A binder to this site on a limonene-1,2-epoxide hydrolase domain-containing protein from Pseudomonadota faced a mixed chemical problem. The surface, formed largely by strands, placed acidic and basic side chains beside aromatic and aliphatic ones, so covering its nonpolar groups also meant accommodating charges that would otherwise be solvated by water.

Target sequence: MSANTQVVMDFVDAWNARDFDRIMSFFDEDSFYHNLPMDPVTGTAAIRGVLEAFFNSASDIDWVVHAISETADGTVLTERSDKFLINRQWMTLPVMGAFEMDGNIIRKWRDYFDLKTFESEMARVSA

Starting nanobody sequence: QVKLEESGGGLVQAGGSLRLSCAASGSTGDIYDMGWFRQAPGKEREFVADISFKKDKTYYADSVKGRFTIYRDNYKNTVYLQMNSLKPEDTAVYYCNADLEYSVDEYWGQGTQVTVSS

Predicted complex (target, then binder):
């Protein structure tokens, strides 16, 4: 219902629509993206590289938001299942995410997930 | 736990048809999708068809498009694979598969044999 939660839902919708230009429109040079098991990246070029690898691996995408909330200081928290159709199989990554917003720009995005789960799911769908 | 039970396999002449069924039982409320894979002797398991319960979309391997149709009963946790214009290369054990919405757990049936004679 809040403006910030709506921007994050619009970002999820861009993934589900497979609209990569729209996905990238949520970031600028100062945007920070961190998949916690890995190193963070900053700026649109580095963010594009990471997101493009995920985007291009899948023939369909379904990020399922199970819960969404906003903290008192405007950070959006999400519980998600990020599903990617890879080699005709759904790869599923359970994720908790935090989004610090600056209007329509994602200022900081942190995704918390289990690395072994990610590796096992990728191996399963690549077999 | 989810249990999957396939039925409908058998012997059929080339050009014929079969309908496979897969019934899910147990804790079925979290099922995201159900689908079919097949494995011929000496070959790797390959994808055949899938239906997403949430997206209400179907997906097919190129080798079966136009011949096979996957669909579900909206009031049961059962999916069907209608297989038409069967060819000898469709001979395989067909496995039902289900994935869950909230976890990486997946479930497999025990398989049903489809044999297409020339």
């Amino acid at each position: 219902m809040s403006a910030n939660t709506q921007v994050v839902m619009d970002f999820v919708d861009a993934w589900n629509a497979r609209d990569f230009d729209r996905i990238m429109s949520f970031f600028d040079e100062d945007s920070f993206y961190h998949n916690l098991p890995m190193d963070p990246v900053t700026g649109t070029a580095a963010i594009r590289g990471v997101l493009e690898a995920f985007f291009n691996s899948a023939s369909d995408i379904d990020w399922v938001v199970h819960a969404i909330s906003e903290t008192a200081d405007g950070t959006v928290l999400t519980e998600r299942s990020d599903k990617f159709l890879i080699n005709r199989q759904w790869m599923t990554l359970p994720v908790m995410g935090a989004f610090e917003m600056d209007g329509n720009i994602i200022r900081k995005w942190r995704d918390y997930f289990d690395l072994k789960t990610f590796e096992s799911e990728m191996a399963r769908v690549s077999a | 736990q989810v249990k999957l039970e396939e039925s409908g396999g058998g012997l059929v002449q080339a050009g014929g048809s079969l309908r496979l069924s897969c019934a899910a039982s147990g804790s079925t409320g979290d099922i995201y999708d159900m689908g079919w894979f097949r494995q011929a002797p000496g070959k790797e398991r390959e994808f055949v068809a899938d239906i997403s319960f949430k997206k209400d979309k179907t997906y097919y391997a190129d080798s079966v498009k136009g011949r096979f149709t996957i669909y579900r009963d909206n009031y049961k946790n059962t999916v069907y694979l209608q297989m038409n214009s069967l060819k000898p290369e469709d001979t395989a054990v067909y496995y039902c598969n289900a994935d869950l919405e909230y976890s990486v757990d997946e479930y497999w049936g025990q398989g049903t044999q489809v044999t297409v004679s020339s």

All structures and outcomes were computed rather than measured, with each mutation's effect inferred from how a predictive model rated the interface. Residues were numbered sequentially along each chain, not by an antibody scheme.

## Mutant 1: Glu101Trp

Glu101 in the binder's CDR3, which lay against target Val64 and His66 and made a backbone hydrogen bond to target Ser81, was changed to tryptophan. The modelled interface deteriorated, and the starting design remained the running best. The mutant could not be placed reliably on the target, so its contacts offered no explanation.

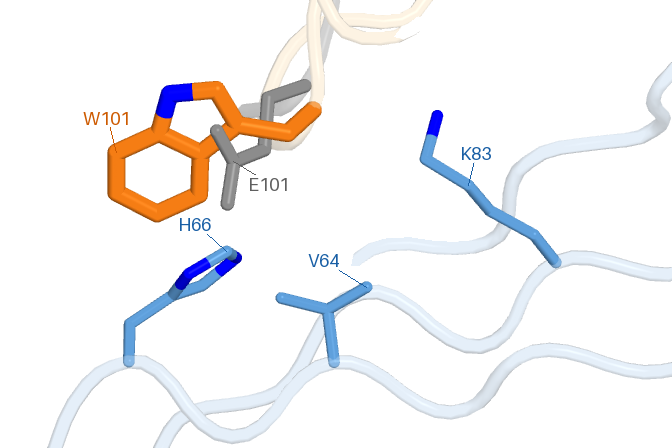
Glu101Trp, with the old side chain in gray, the new one in orange and target Val64, His66 and Lys83 in blue. Dashes in these pictures mark polar contacts in a single prediction; the text counts only contacts that most of the models share.

## Mutant 2: Ser103Thr

Threonine replaced CDR3 Ser103, which only grazed target Thr92. The modelled interface was essentially unchanged, and serine was retained. Threonine made the same marginal contact, suggesting that its extra methyl group found little to engage.

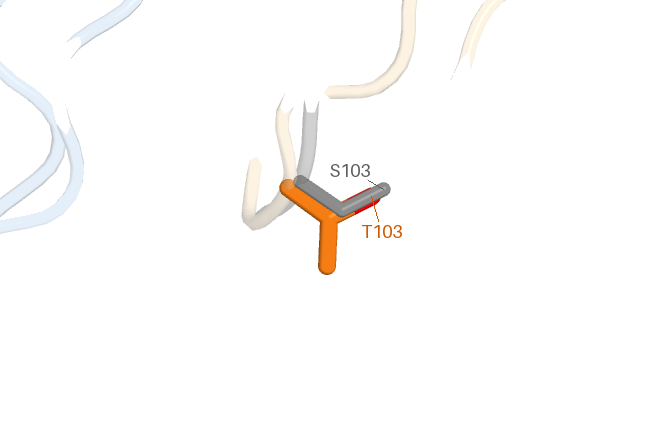
Ser103Thr, with no target residue near enough to be drawn.

## Mutant 3: Tyr102Leu

CDR3 Tyr102, resting on target His66, was mutated to leucine. This left the modelled interface much as it was, and the mutation was not kept. Leucine also lay against His66, so that contact apparently did not require an aromatic ring.

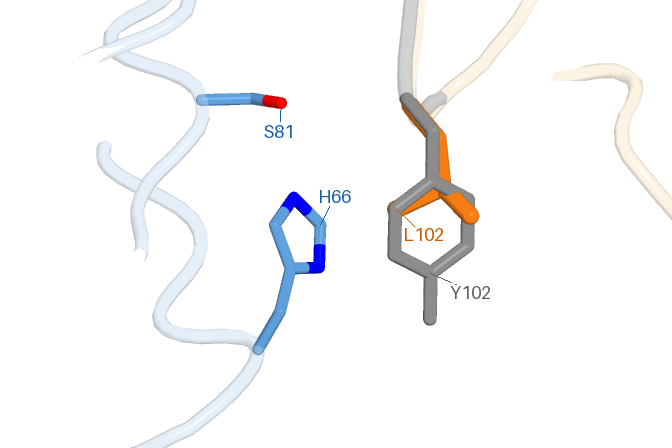
Tyr102Leu beside target His66 and Ser81.

## Mutant 4: Lys54Arg

Lys54 in CDR2, which had no consistent target contact, was exchanged for arginine. The modelled interface improved greatly, making this mutant the running best. Arg54 formed a salt bridge with target Asp62 and packed against both that residue and target Val64. Since the charge was conserved, the gain probably came from the longer reach and broad, flat shape of the guanidinium group.

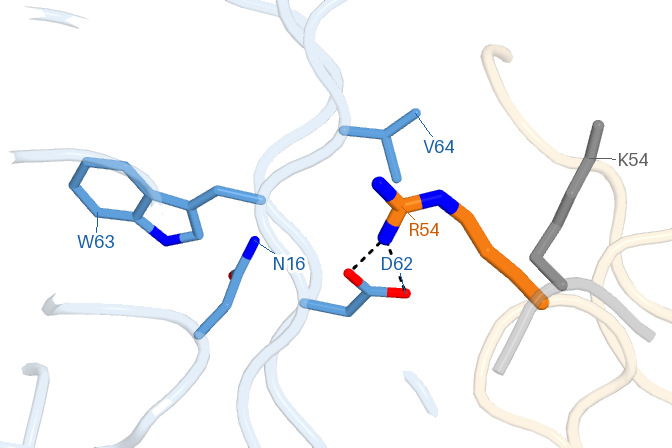
Lys54Arg with target Asn16, Asp62, Trp63 and Val64.

## Mutant 5: Ser103Arg

Binder Ser103, still just brushing target Thr92, was changed to arginine. The mutation was discarded because the modelled interface deteriorated. Arg103 found no lasting partner on the target, and the contacts did not reveal the source of the penalty.

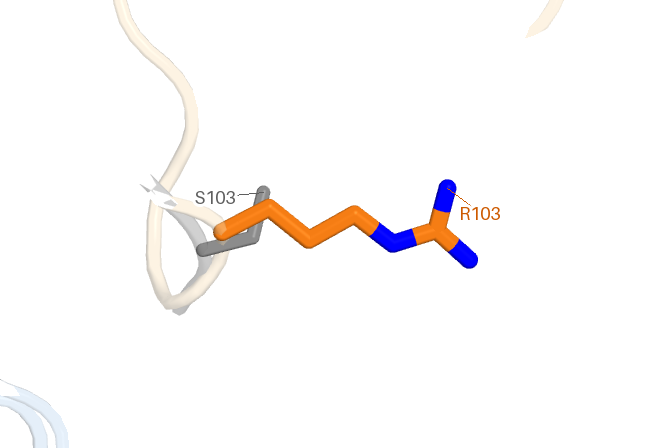
Ser103Arg, with no target residue within drawing range.

## Mutant 6: Val104Pro

Proline was substituted for CDR3 Val104, which touched target Thr92, Pro94, Thr117 and Glu121. The modelled interface improved, and Pro104 joined Arg54 in the running best. Proline retained only the Pro94 and Glu121 contacts, but binder Tyr102 gained a backbone hydrogen bond to target Ser81. By restricting the backbone, proline may have held the loop in a shape suited to the target strand.

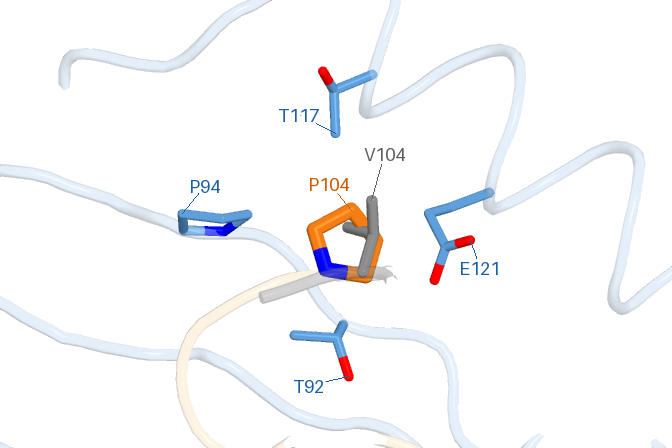
Val104Pro among target Thr92, Pro94, Thr117 and Glu121.

## Mutant 7: Tyr102Arg

Binder Tyr102, now contacting target His66 and making a backbone hydrogen bond to target Ser81, was mutated to arginine. An improvement in the modelled interface followed, and the mutation was carried forward. Arg102 preserved both interactions and added a salt bridge to target Glu79. That charge pairing, unavailable to tyrosine or leucine, was the likely benefit.

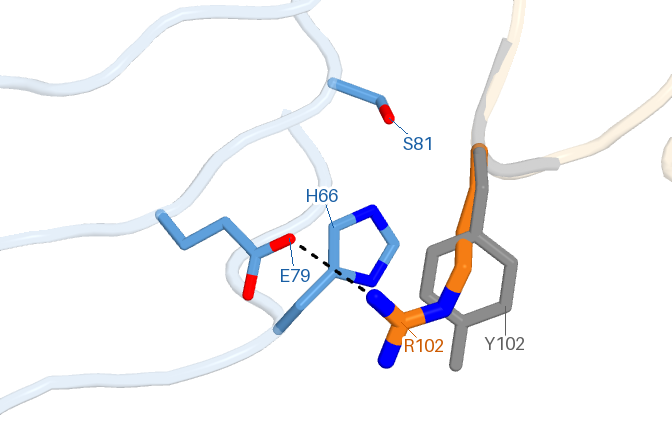
Tyr102Arg with target His66, Glu79 and Ser81.

## Mutant 8: Lys55Arg

Arginine replaced CDR2 Lys55, which formed a salt bridge with target Asp60, hydrogen-bonded to the backbone of target Ile61 and lay against target Asp62 and Trp90. The modelled interface showed no clear change, so lysine stayed. Arg55 added a salt bridge to target Asp62 but left Trp90. Also lost were the packing of binder Arg54 against target Asp62, the salt bridge from the binder's own Asp62 to target Arg88, and the backbone bond from binder Arg102 to target Ser81. The gain and losses plausibly cancelled.

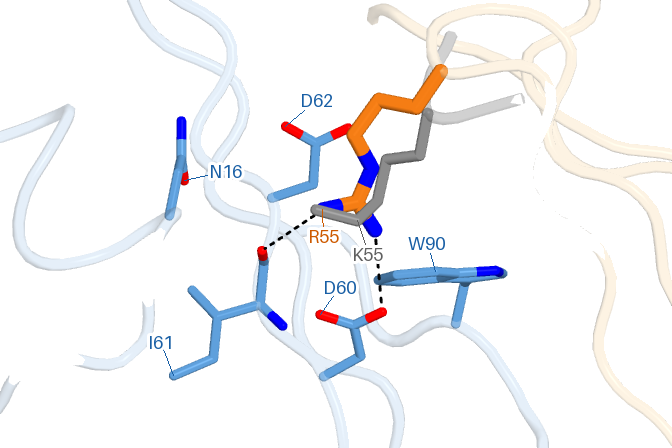
Lys55Arg with target Asn16, Asp60, Ile61, Asp62 and Trp90.

## Mutant 9: Pro104Arg

Binder Pro104, seated against target Pro94 and Glu121, was changed to arginine. The modelled interface deteriorated sharply, and proline was kept. Arg104 touched only Glu121 and formed no salt bridge with it. Losing both the backbone restraint and the nonpolar Pro94 contact probably accounted for the decline.

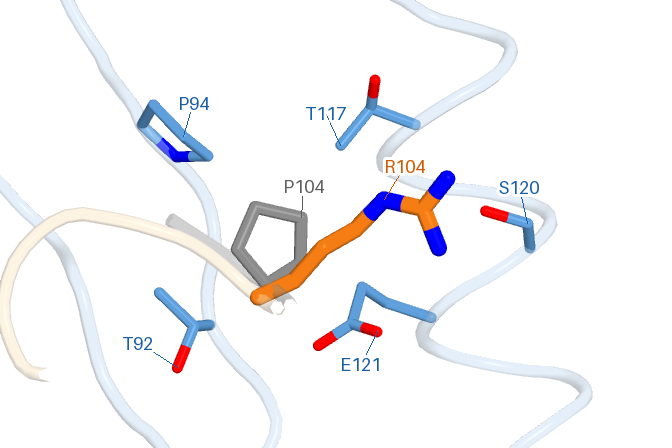
Pro104Arg near target Thr92, Pro94, Thr117, Ser120 and Glu121.

## Mutant 10: Arg54Lys

Binder Arg54, which paired with target Asp62 and touched target Val64, was returned to lysine. The result was a large deterioration of the modelled interface, and the running best stood. Lys54 scarcely reached target Asp62, while binder Asp50 lost a hydrogen bond to target Trp90 and binder Tyr59 no longer packed against target Asp60. The reversal supported the inference that positive charge alone was insufficient here.

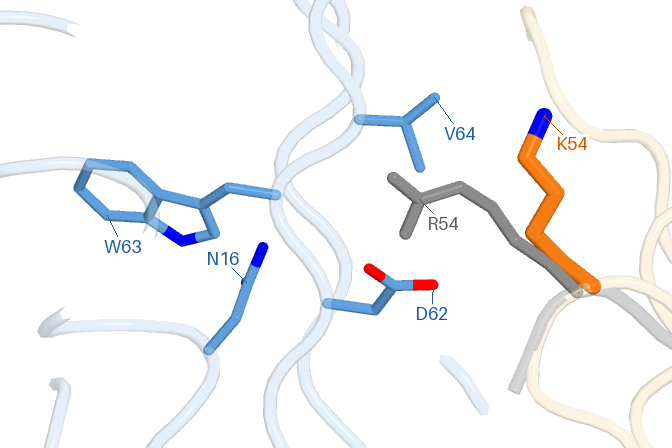
Arg54Lys with target Asn16, Asp62, Trp63 and Val64.

## Mutant 11: Tyr32Arg

CDR1 Tyr32 hydrogen-bonded to target Asp62 and nestled against target Asp62, Lys83 and Trp90. With arginine in its place, the modelled interface deteriorated severely, and the mutant was set aside. Arg32 formed a salt bridge with target Asp62 and touched target Val64, but the binder shifted position. Despite some new polar contacts, binder Asp33, Phe37 and Phe47 lost their packing against target Trp90, Gln89 and Arg88, respectively, and Asp33 approached the like charge of target Asp62. The tyrosine ring had probably helped set the binder's orientation.

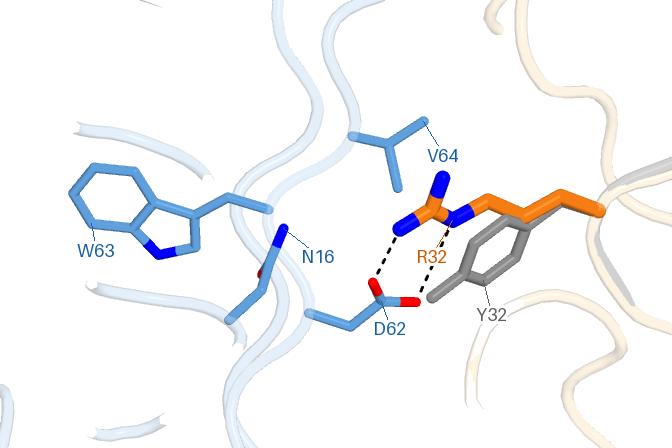
Tyr32Arg, with the old binder superimposed on the new pose, beside target Asn16, Asp62, Trp63 and Val64.

## Mutant 12: Tyr59Lys

Lysine replaced CDR2 Tyr59, which hydrogen-bonded to target Asp60 and lay across target Asp60, Leu85 and Trp90. The modelled interface deteriorated greatly, so tyrosine was retained. Lys59 made a salt bridge to Asp60 but gave up the packing. Target Trp90 also lost its previous contacts with binder Asp33, Asp50 and Lys55, although Asp33 now hydrogen-bonded to it. An ion pair apparently could not compensate for uncovering this nonpolar patch.

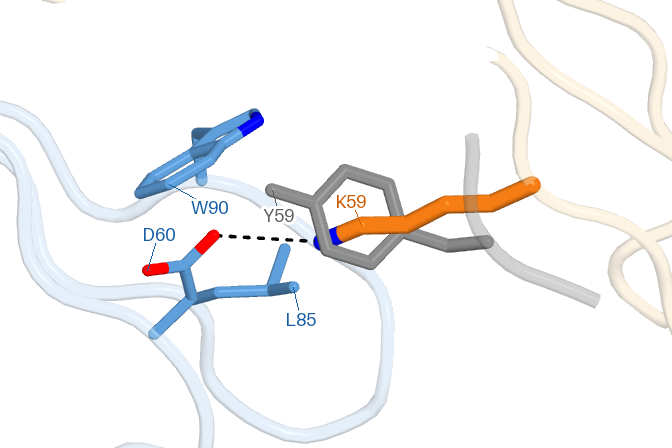
Tyr59Lys with target Asp60, Leu85 and Trp90.

## Mutant 13: Arg54Phe

Binder Arg54, the partner of target Asp62 and Val64, was mutated to phenylalanine. The modelled interface deteriorated, and arginine stayed. Phe54 made no persistent target contact, and binder Asp50 and Tyr59 lost the same interactions as with Lys54. A flat side chain without charge or hydrogen-bond donors seemed a poor match for the target carboxylate, though the contacts did not explain why lysine had cost more.

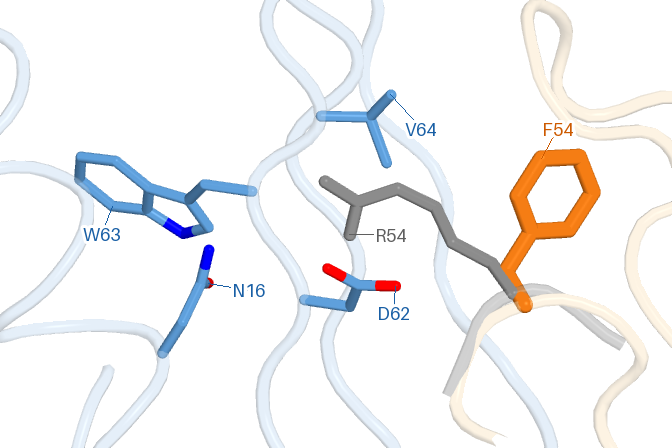
Arg54Phe with target Asn16, Asp62, Trp63 and Val64.

## Mutant 14: Asp33Gly

CDR1 Asp33, which leaned on target Trp90, was changed to glycine. The modelled interface held about level, and the mutation was not adopted. Gly33 had no regular target contact, and the salt bridge between binder Asp62 and target Arg88 disappeared. Neither lost interaction appeared to contribute much.

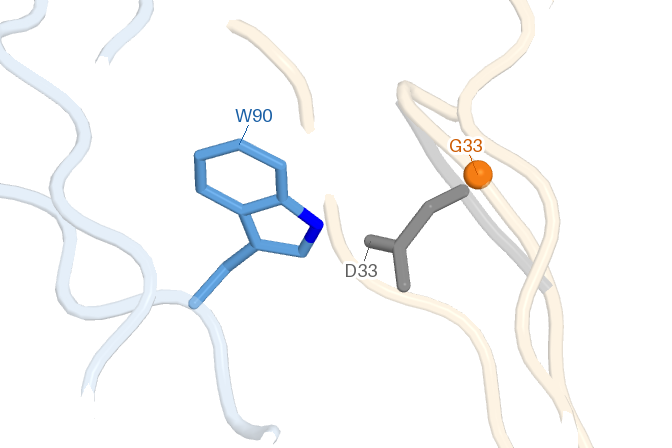
Asp33Gly beside target Trp90.

## Mutant 15: Tyr32Gln

Glutamine was substituted for binder Tyr32, which contacted target Asp62, Lys83 and Trp90. A steep deterioration of the modelled interface left the running best in place. Gln32 hydrogen-bonded to target Asp62 and Lys83 and still packed against the latter, but did not reach Trp90. Binder Lys55 also lost contact with Trp90, and binder Glu101 lost a backbone hydrogen bond to Lys83. As with arginine, polar contacts seemed unable to replace the ring.

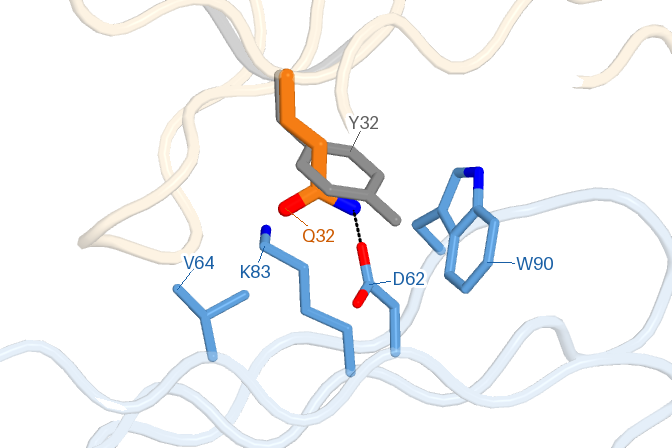
Tyr32Gln with target Asp62, Val64, Lys83 and Trp90.

## Mutant 16: Pro104Asn

Binder Pro104, in contact with target Pro94 and Glu121, was exchanged for asparagine. The modelled interface deteriorated, and the mutation was dropped. Asn104 touched target Thr92 and Glu121 but, like arginine, missed Pro94. This was consistent with a preference for a compact, nonpolar residue with limited backbone freedom.

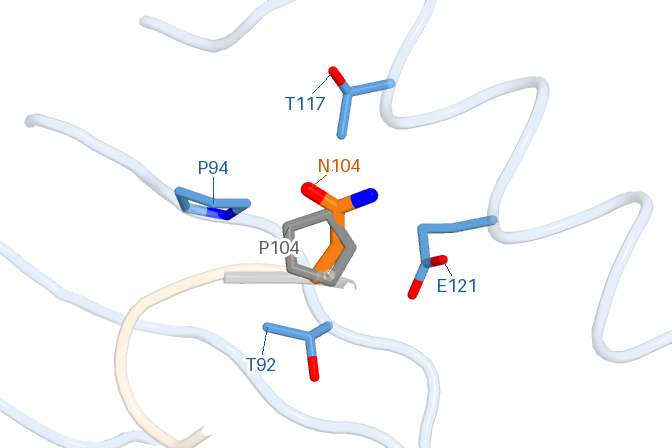
Pro104Asn near target Thr92, Pro94, Thr117 and Glu121.

## What the predictions favored

The best design overall combined Lys54Arg, Tyr102Arg and Val104Pro. Its modelled interface was greatly improved over the starting one and was predicted with confidence.

Final nanobody sequence: QVKLEESGGGLVQAGGSLRLSCAASGSTGDIYDMGWFRQAPGKEREFVADISFRKDKTYYADSVKGRFTIYRDNYKNTVYLQMNSLKPEDTAVYYCNADLERSPDEYWGQGTQVTVSS

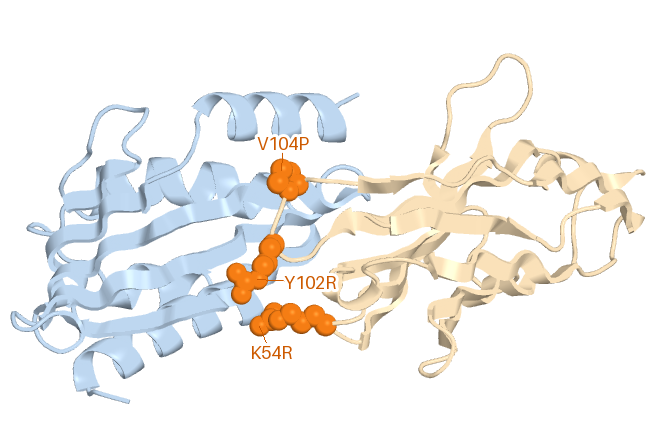
The whole final complex, with the target in pale blue, the binder in pale orange and the mutated side chains Arg54, Arg102 and Pro104 as orange spheres.

The predictions favored a binder that combined aromatic packing around target Trp90 with basic side chains reaching the nearby carboxylates. Tyrosines at binder positions 32 and 59 supplied that packing while hydrogen-bonding to target Asp62 and Asp60, respectively. Arginine was preferred at binder position 54, facing target Asp62 and Val64, and at 102, facing target Glu79, whereas either lysine or arginine served at 55. In CDR3, the preferred arrangement placed Pro104 against target Pro94, with binder residues 100 to 102 making backbone hydrogen bonds to target Ser81 and Lys83.

Binder position 33 tolerated glycine and position 103 tolerated threonine, without benefit. The changes to avoid, according to the predictions, were trading either interface tyrosine for a flexible polar or charged residue, even one that made a salt bridge, and placing lysine or phenylalanine at binder position 54, tryptophan at 101, arginine at 103, or arginine or asparagine at 104.